# A nanobody against the helical face of an AraC family regulator

The chemical problem at this site was that nonpolar side chains lay among acids, lysines and exposed backbone. A binder had to cover the greasy parts while giving the neighboring polar groups suitable partners. The target was an AraC family transcriptional regulator from Balneola sp., possibly a single domain of it, and the binder was a nanobody (VHH).

Target sequence: MHKIENAVDILGEHITRVTTVAEWAELMGYSSADYFSKKVKTHYGCSPKEIYIQQKIKKIKECLRTSPDDIYYCIARELGFANDTALYKFVNRHTGMCIGSLKRESEKGV

Starting nanobody: DVQLVESGGGLVQPGGSLRLSCAASESIFSIFILAWYRQGPGEQRELVAVISTSGNTNYADSVKGRFTISRDNAKNMVYLLMSNLRPEDTAVYYCNRLGLDPWGQGTQVTVSS

The predicted pose of the binder on its target:
Amino acid sequence: MHKIENAVDILGEHITRVTTVAEWAELMGYSSADYFSKKVKTHYGCSPKEIYIQQKIKKIKECLRTSPDDIYYCIARELGFANDTALYKFVNRHTGMCIGSLKRESEKGV
Amino acid sequence: DVQLVESGGGLVQPGGSLRLSCAASESIFSIFILAWYRQGPGEQRELVAVISTSGNTNYADSVKGRFTISRDNAKNMVYLLMSNLRPEDTAVYYCNRLGLDPWGQGTQVTVSS
Repeated sequence: MHKIENAVDILGEHITRVTTVAEWAELMGYSSADYFSKKVKTHYGCSPKEIYIQQKIKKIKECLRTSPDDIYYCIARELGFANDTALYKFVNRHTGMCIGSLKRESEKGV
Repeated sequence: DVQLVESGGGLVQPGGSLRLSCAASESIFSIFILAWYRQGPGEQRELVAVISTSGNTNYADSVKGRFTISRDNAKNMVYLLMSNLRPEDTAVYYCNRLGLDPWGQGTQVTVSS
């Protein structure tokens, strides 16, 4: 069982495959997703969902920075989205930006 | 990627106060969970304070009641108000997105009489 302070790093290492709190809990060695969620909230002060979204957006930005514009479908599948439309909706919902704008933003952070 | 630049550190006497600032160059700053970490000489970085996207806060037991984290999304700023400082609070303080690379250079806080 991994220490709770390592939870965010471990999620980040597996962000392309982890899609549920239960999967994240299993990676951490917890048998109960509910118990794991409480440990996350106690230690970080925020929900597992909030943390997941942040990690996913970080990974999306990394992929966008290094990729040509015309392979978004491939990027979506690598990140666990059903298709590029699902990726676009996720980005818009959680950043308020379209994917092209997020890509330009990712390139400024070099 | 996001740059987070820490400032406001310095030398302060025990019992004193200091406000650290963190400036971000990120246009989507409001969607990030922000945190302050600190690292003493020869120690690992430890989480000090967290502020969620909705403004909820959490603190390490060693600083509860003495430190206050806040954010100003309009200015892309995060702050750490440190009160009743002790020698054991001496460290380099880092503003970060909850442990994600990259890290800034940090700002040194030294508490000594």

All structures and binding outcomes here came from computation, and none from experiment. Residues are numbered sequentially along each chain, without an antibody numbering scheme.

In the starting model, CDR1 stretched from the target's C46 and E50 to its T95 and E105. CDR2 lay along target residues T42 to E50, and CDR3 rested against the target's V8, I51, Q54 and K58. Every replacement was made in the nanobody, and each variant was built on the baseline, the best design up to that point. A variant's replacements were kept only if it scored above that baseline.

## The loops across the helical face

The first variant was I31M + F32D + S54V + R97G. I31 had rested on the target's I57 and T95, and F32 on its Q54, while S54 grazed its E50. R97 had a backbone hydrogen bond with target Q54 and lay near the like charge of K61. The variant was a poorer predicted binder and could not be placed reliably. Trading a ring for a carboxylate may have cost nonpolar contact, and glycine may have loosened CDR3, but neither effect was isolated.

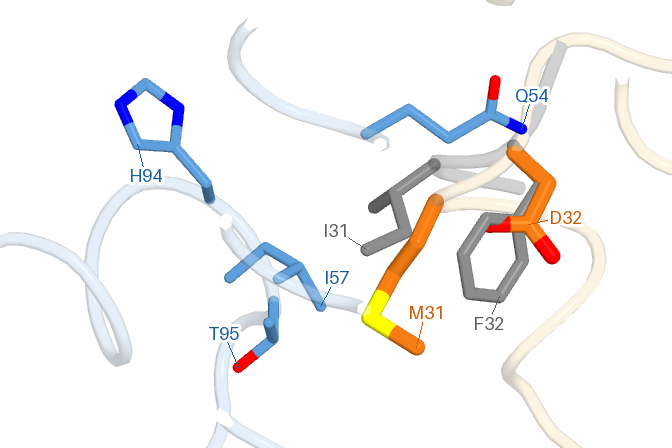
I31M + F32D near target Q54, I57, H94 and T95, with old side chains in gray, new ones in orange and target residues in blue. Dashes in these pictures mark polar contacts in a single prediction; a bond that most other predictions lack is treated as absent in the text.

In E26Y + S54T + N56M + N58S, E26 had formed a salt bridge with target K61, though close to the acidic E105. S54 and N56 had brushed the target's E50 and G45, respectively, and N58 had hydrogen-bonded to its T42 and H43 backbone. This variant scored far below the baseline, with no dependable binding mode. Tyrosine could not form the salt bridge, and serine was probably too short to reach the backbone.

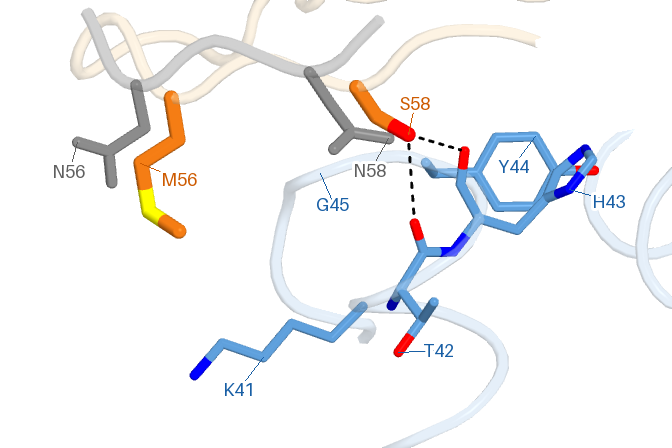
N58S + N56M beside target residues K41 to G45.

Next came F32Q + I33S + N58T + D101T. F32 had covered target Q54, and I33 had sat against the target's C46, E50 and I51, with a backbone hydrogen bond to Q54. N58 had bonded to the target backbone, and D101 had just reached target K58. The result was expected to be a much weaker binder, and its position was uncertain. Making two adjacent hydrophobic residues polar plausibly stripped contact from the middle of the interface.

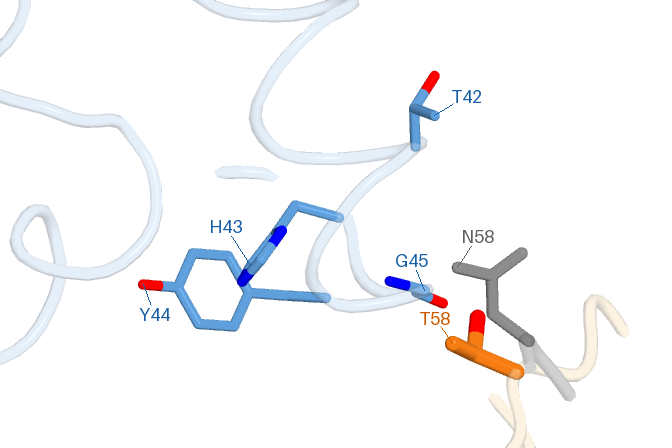
N58T beside target T42, H43, Y44 and G45.

I31V + T53F altered the isoleucine lying on target I57 and T95 and the threonine hydrogen-bonded to target E50. It was a far poorer predicted binder, without a trustworthy pose. Valine offered less reach, and phenylalanine put a large ring with no hydroxyl beside an acid. Either could have been responsible.

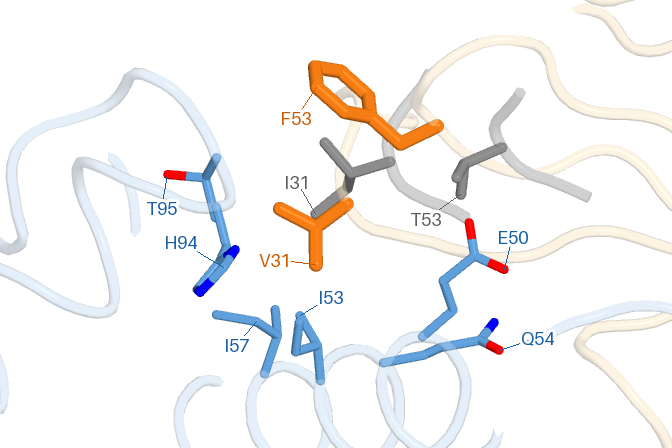
I31V + T53F with target E50, Q54, I57 and T95.

F32M + S52E + L98I + G99R touched all three loops. F32 had leaned on target Q54 and L98 on the target's V8, Y44 and I51. S52 had skimmed its G45, C46 and E50, and G99 its D9. The variant fell well below the baseline in score, and its placement was unresolved. A glutamate next to target E50 probably brought repulsion, and any attraction between the new arginine and target D9 did not rescue the combination.

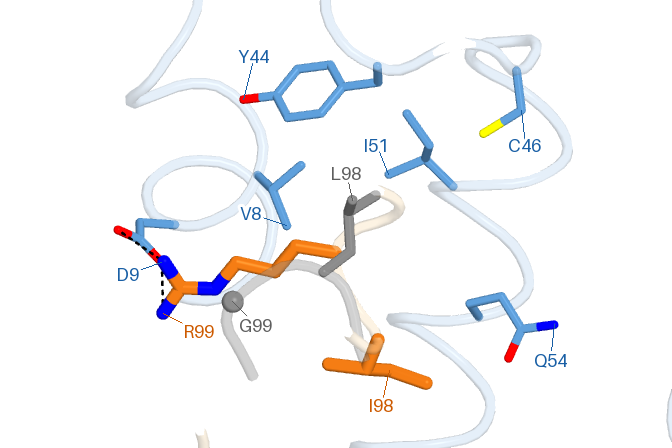
L98I + G99R near target V8, D9, Y44 and I51.

## CDR2 and the turn around target Y44

Before F32H + V50N + N58R + L100Y, F32 had met target Q54, V50 had met target Y44, and N58 had bonded to the backbone just ahead of that tyrosine. L100 had lain along the target's Q54, Q55 and K58. A much weaker binder was expected from this set, which gave no reliable complex. Asparagine may have been too polar for the Y44 contact, and arginine too long for the adjacent backbone.

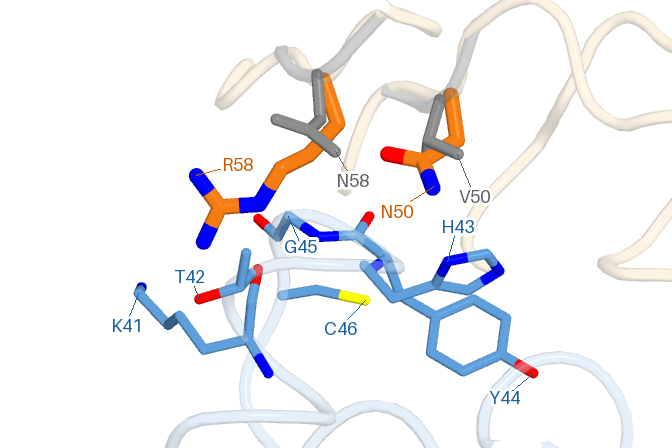
N58R + V50N near target residues K41 to C46, with the variant laid onto the earlier design's pose.

V50M alone changed the valine that rested against target Y44. It scored far below the baseline and left the binding mode in doubt. Since methionine is also nonpolar, shape was the likelier cause: a compact, branched side chain seemed to suit this space better than a long, flexible one.

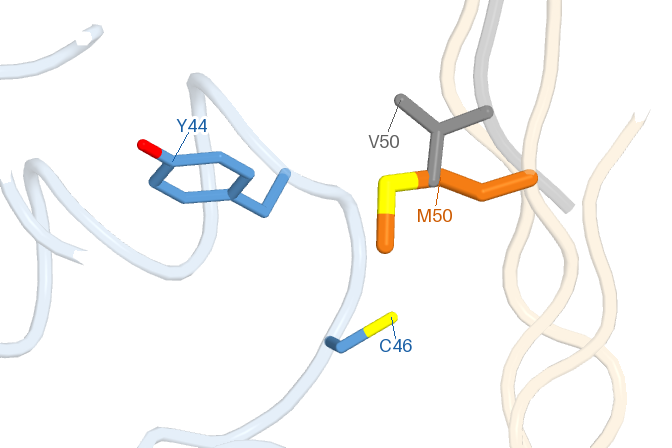
V50M beside target Y44 and C46.

N58H replaced the amide that bonded to the target's T42 and H43 backbone and lay against its G45. The variant was a poorer predicted binder, and no pose could be trusted. Histidine can form hydrogen bonds too, but its ring probably could not present them in the same geometry. That reading also fitted the serine, threonine and arginine variants, although those carried other changes.

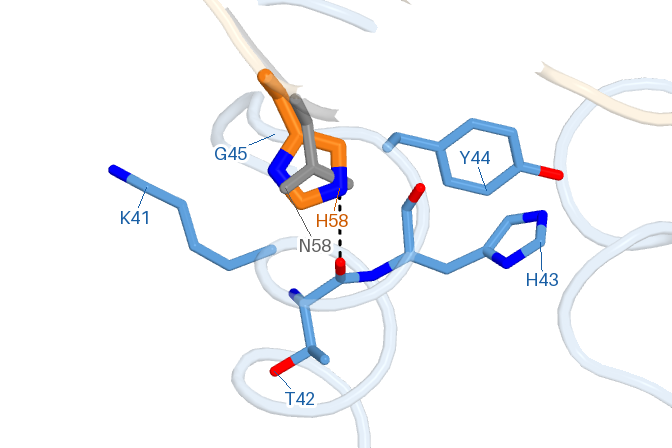
N58H beside target residues K41 to G45.

## The central loops and target D9, E50 and Q54

R97S + L98I + G99F + D101G rewrote most of CDR3. R97 had a backbone bond to target Q54, L98 touched the target's V8, Y44 and I51, and G99 and D101 lightly met its D9 and K58, respectively. This design was expected to bind much more weakly and had no well-defined placement. Removing one glycine, adding another and moving the branch point of the side chain at 98 could all have reshaped this short loop.

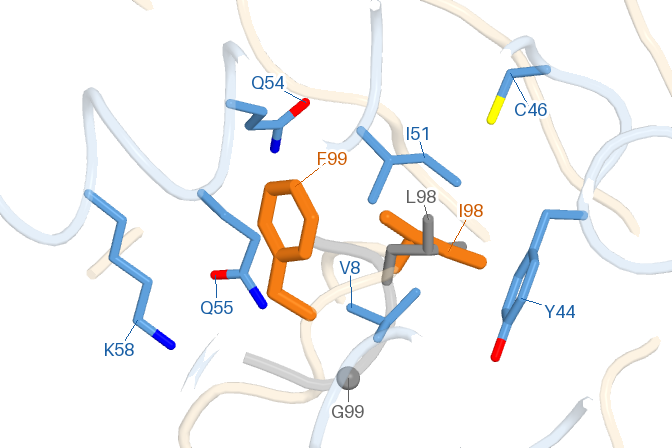
L98I + G99F among target V8, Y44, I51, Q54 and K58.

In F32Y + I33M + S54N + D101W, the main contacts at stake were F32 with target Q54 and I33 with the target's C46, E50, I51 and Q54. S54 and D101 had only fringe contacts, with target E50 and K58. The variant scored far below the baseline and was not placed with confidence. Methionine may have fitted the central patch poorly, or tryptophan may have crowded CDR3, but the contacts did not settle this.

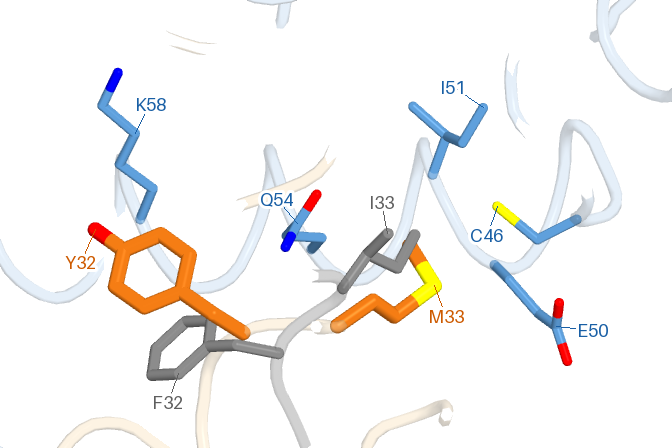
I33M + F32Y near target C46, E50, I51, Q54 and K58.

S52R + D101S changed two lightly engaged residues, S52 near the target's G45, C46 and E50, and D101 near its K58. The pair made a better predicted binder and became the baseline. R52 lay against target E50 and formed a salt bridge with it, while S101 hydrogen-bonded to target D9 through both side chain and backbone.

The pose also shifted. F32 gained contact with target K61 and L98 with target C46, V50 moved from target Y44 to G45, and I33 left target I51. E26 no longer sat close to the like-charged target E105. Both replacements plausibly suited the target's acids, one adding a positive charge and the other exchanging a negative charge for a hydrogen-bond donor, so neither could take sole credit.

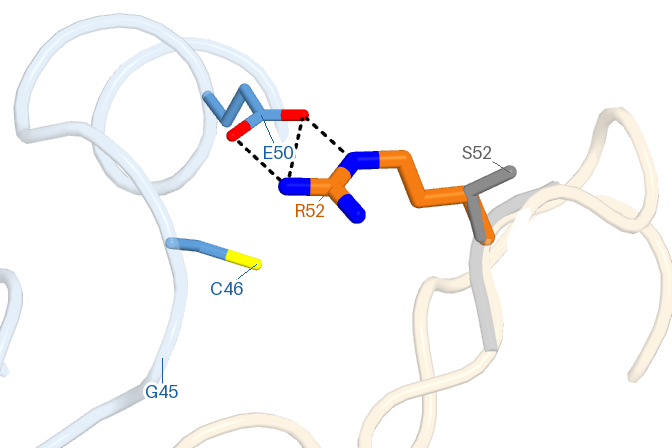
S52R beside target G45, C46 and E50, with the old binder laid onto the new pose.

I33L + R52L + R97Q + L100S followed. I33 had touched the target's C46, E50 and Q54, and R52 had paired with its E50. R97 had grazed target Q54 and K58, and L100 had rested on target V8 and K58. The variant was a far poorer predicted binder whose pose was uncertain. Leucine could not keep the salt bridge and serine offered little nonpolar surface, both likely costs.

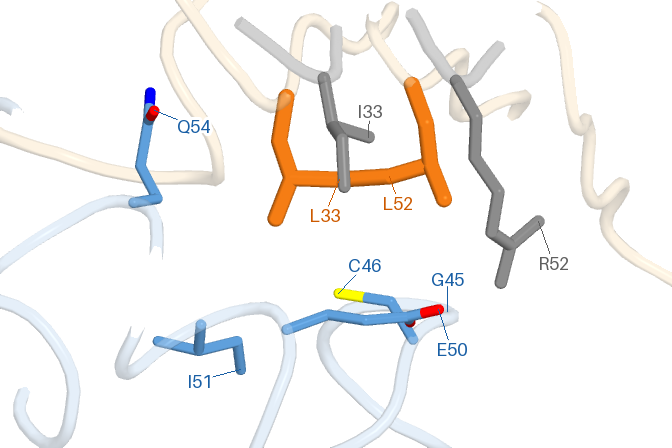
I33L + R52L near target G45, C46, E50, I51 and Q54.

## CDR1 and the surface around target K61 and T95

I31F enlarged the residue that lay against target T95. On its own it scored far below the baseline, and no reliable complex emerged. The ring was apparently not accommodated with the loops as they stood, though the contacts did not show why.

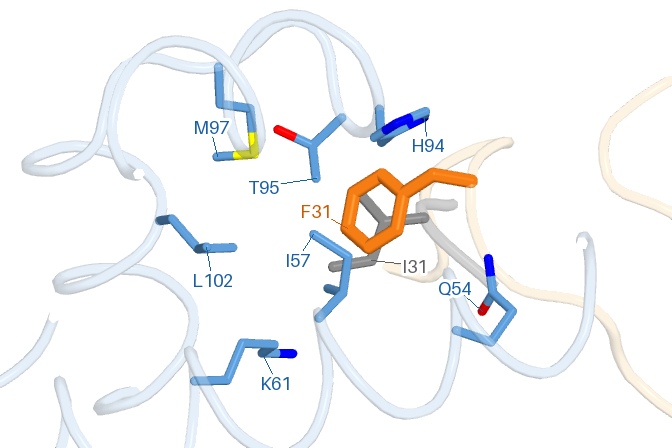
I31F among target Q54, I57, K61, H94, T95 and M97.

In I28F + G99S, I28 had leaned on target K61, and G99 had lightly touched the target's E5, V8, D9 and Y44. The pair was expected to be a much weaker binder, with an unsettled position. A rigid ring may have fitted badly beside the lysine, or CDR3 may have needed glycine's small size and backbone freedom.

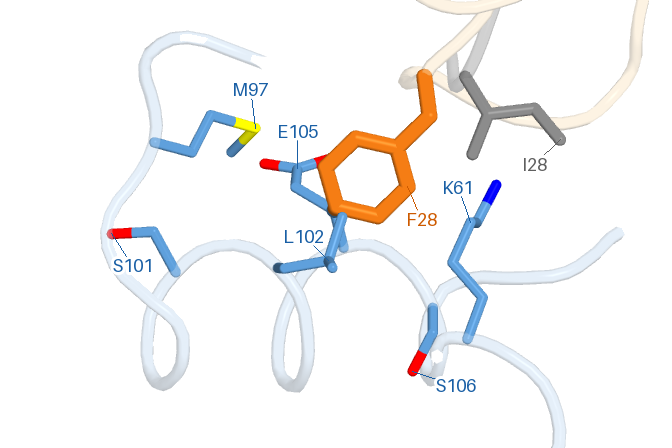
I28F near target K61, M97, L102 and E105.

F29S + R52K changed a phenylalanine with no consistent target contact and the arginine paired with target E50. This was a much poorer predicted binder, again lacking a dependable pose. Lysine kept the charge but lacked arginine's reach and flat, hydrogen-bonding tip. F29 might also have supported the shape of CDR1, so the loss could not be pinned on lysine.

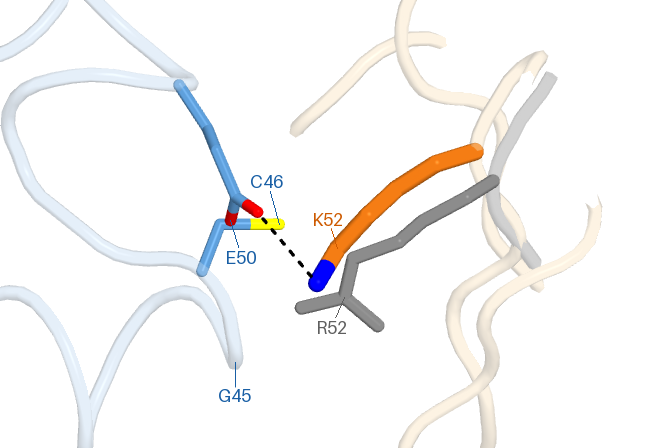
R52K beside target G45, C46 and E50.

I28L exchanged the isoleucine against target K61 for its isomer. The variant scored above the baseline and replaced it. L28 kept the K61 contact and also reached the target's M97, L102 and E105. Branching one carbon farther from the backbone probably let it settle into this partly nonpolar patch.

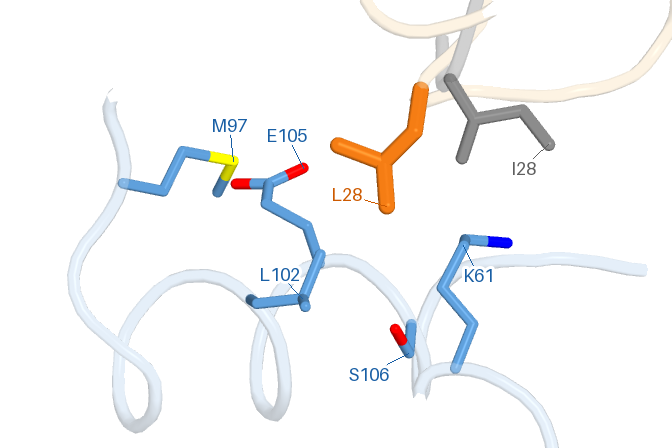
I28L among target K61, M97, L102 and E105.

I31F + F32Y was then built on the L28 baseline. I31 had touched target T95 and made a backbone hydrogen bond with target Q54, and F32 had lain against target K61. The variant was expected to be a far weaker binder and could not be positioned reliably. The larger residues may have crowded CDR1 in this setting, but the contacts gave no clear explanation.

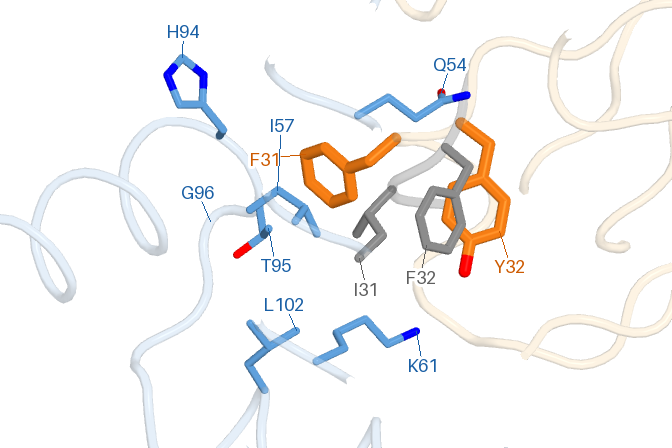
I31F + F32Y near target Q54, I57, K61, H94 and T95.

L28I + I31F + F32Y + T53S started from the same baseline. L28 had occupied the target's K61, M97, L102 and E105 patch, I31 had met its Q54 and T95, and F32 its K61. T53 had no persistent target contact. This combination was a far better predicted binder and became the baseline.

F31 kept the backbone bond to target Q54 and covered the target's I57 as well as T95, and Y32 hydrogen-bonded to target K61. I28 made no lasting contact, while S53 brushed target E50 and Q54. F29 gained target E105, and L98 gained target V8 and Q55. In exchange, E26 lost its salt bridge, and I33 and R52 lost their backbone hydrogen bonds with target Q54 and G45, respectively.

The same aromatic pair had scored far below this variant's parent without L28I + T53S, so its value depended on one or both of those replacements. Because I31F had also scored poorly with I28 and T53 present, the smaller serine may have helped make room, although no variant tested that alone.

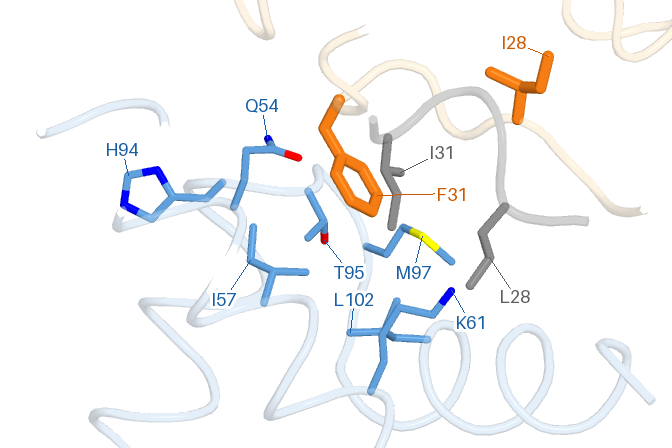
I31F + L28I near target Q54, I57, K61, T95, M97 and L102.

Y32R replaced the tyrosine hydrogen-bonded to target K61. It scored far below the baseline, and its binding mode was unresolved. Arginine removed the ring and hydroxyl and would have brought a positive charge near the lysine, a likely mismatch.

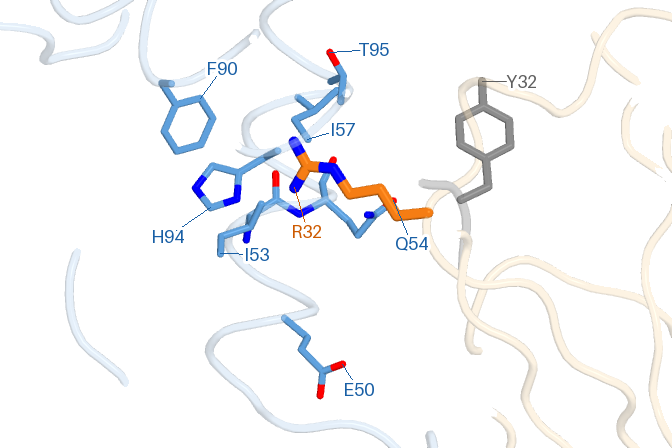
Y32R near target E50, Q54, I57, F90 and T95, with the variant laid onto the earlier design's pose.

## What this target wants from a binder

The best design came from L28I + I31F + F32Y + T53S and differed from the start by I31F + F32Y + S52R + T53S + D101S. It was a far better predicted binder than the starting nanobody, with a confidently modelled interface.

Final nanobody: DVQLVESGGGLVQPGGSLRLSCAASESIFSFYILAWYRQGPGEQRELVAVIRSSGNTNYADSVKGRFTISRDNAKNMVYLLMSNLRPEDTAVYYCNRLGLSPWGQGTQVTVSS

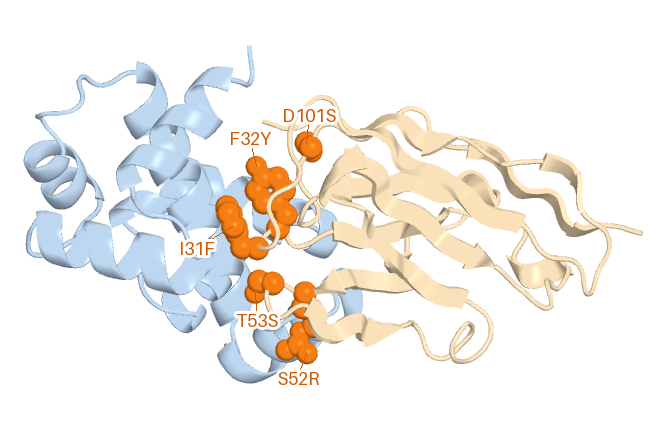
The final complex, with the target in pale blue, the binder in pale orange and side chains that differ from the start as orange spheres.

The predictions favored nonpolar cover across the site. The binder's F29 lay on target M97 and E105, F31 on I57 and T95, and I33 on C46, E50 and Q54. Its L98 and L100 covered the target surface around V8, I51, Q55 and K58. At the turn, the binder's Y37, L47 and a compact V50 met target H43, Y44 and G45, respectively.

Around that cover, the predictions favored closely matched polar partners: arginine at binder position 52 for target E50, serine at 101 for D9, tyrosine at 32 for K61, and asparagine at 58 for the G45 backbone.

The clearest replacements to avoid were methionine at 50, histidine at 58 and arginine at 32, each unfavorable alone. An acid at 52, a polar residue at 33 and loss of G99 were suspect only as parts of combinations. The aromatic pair at 31 and 32 was favored only together with I28 and S53, so the predictions supported carrying those residues as a set.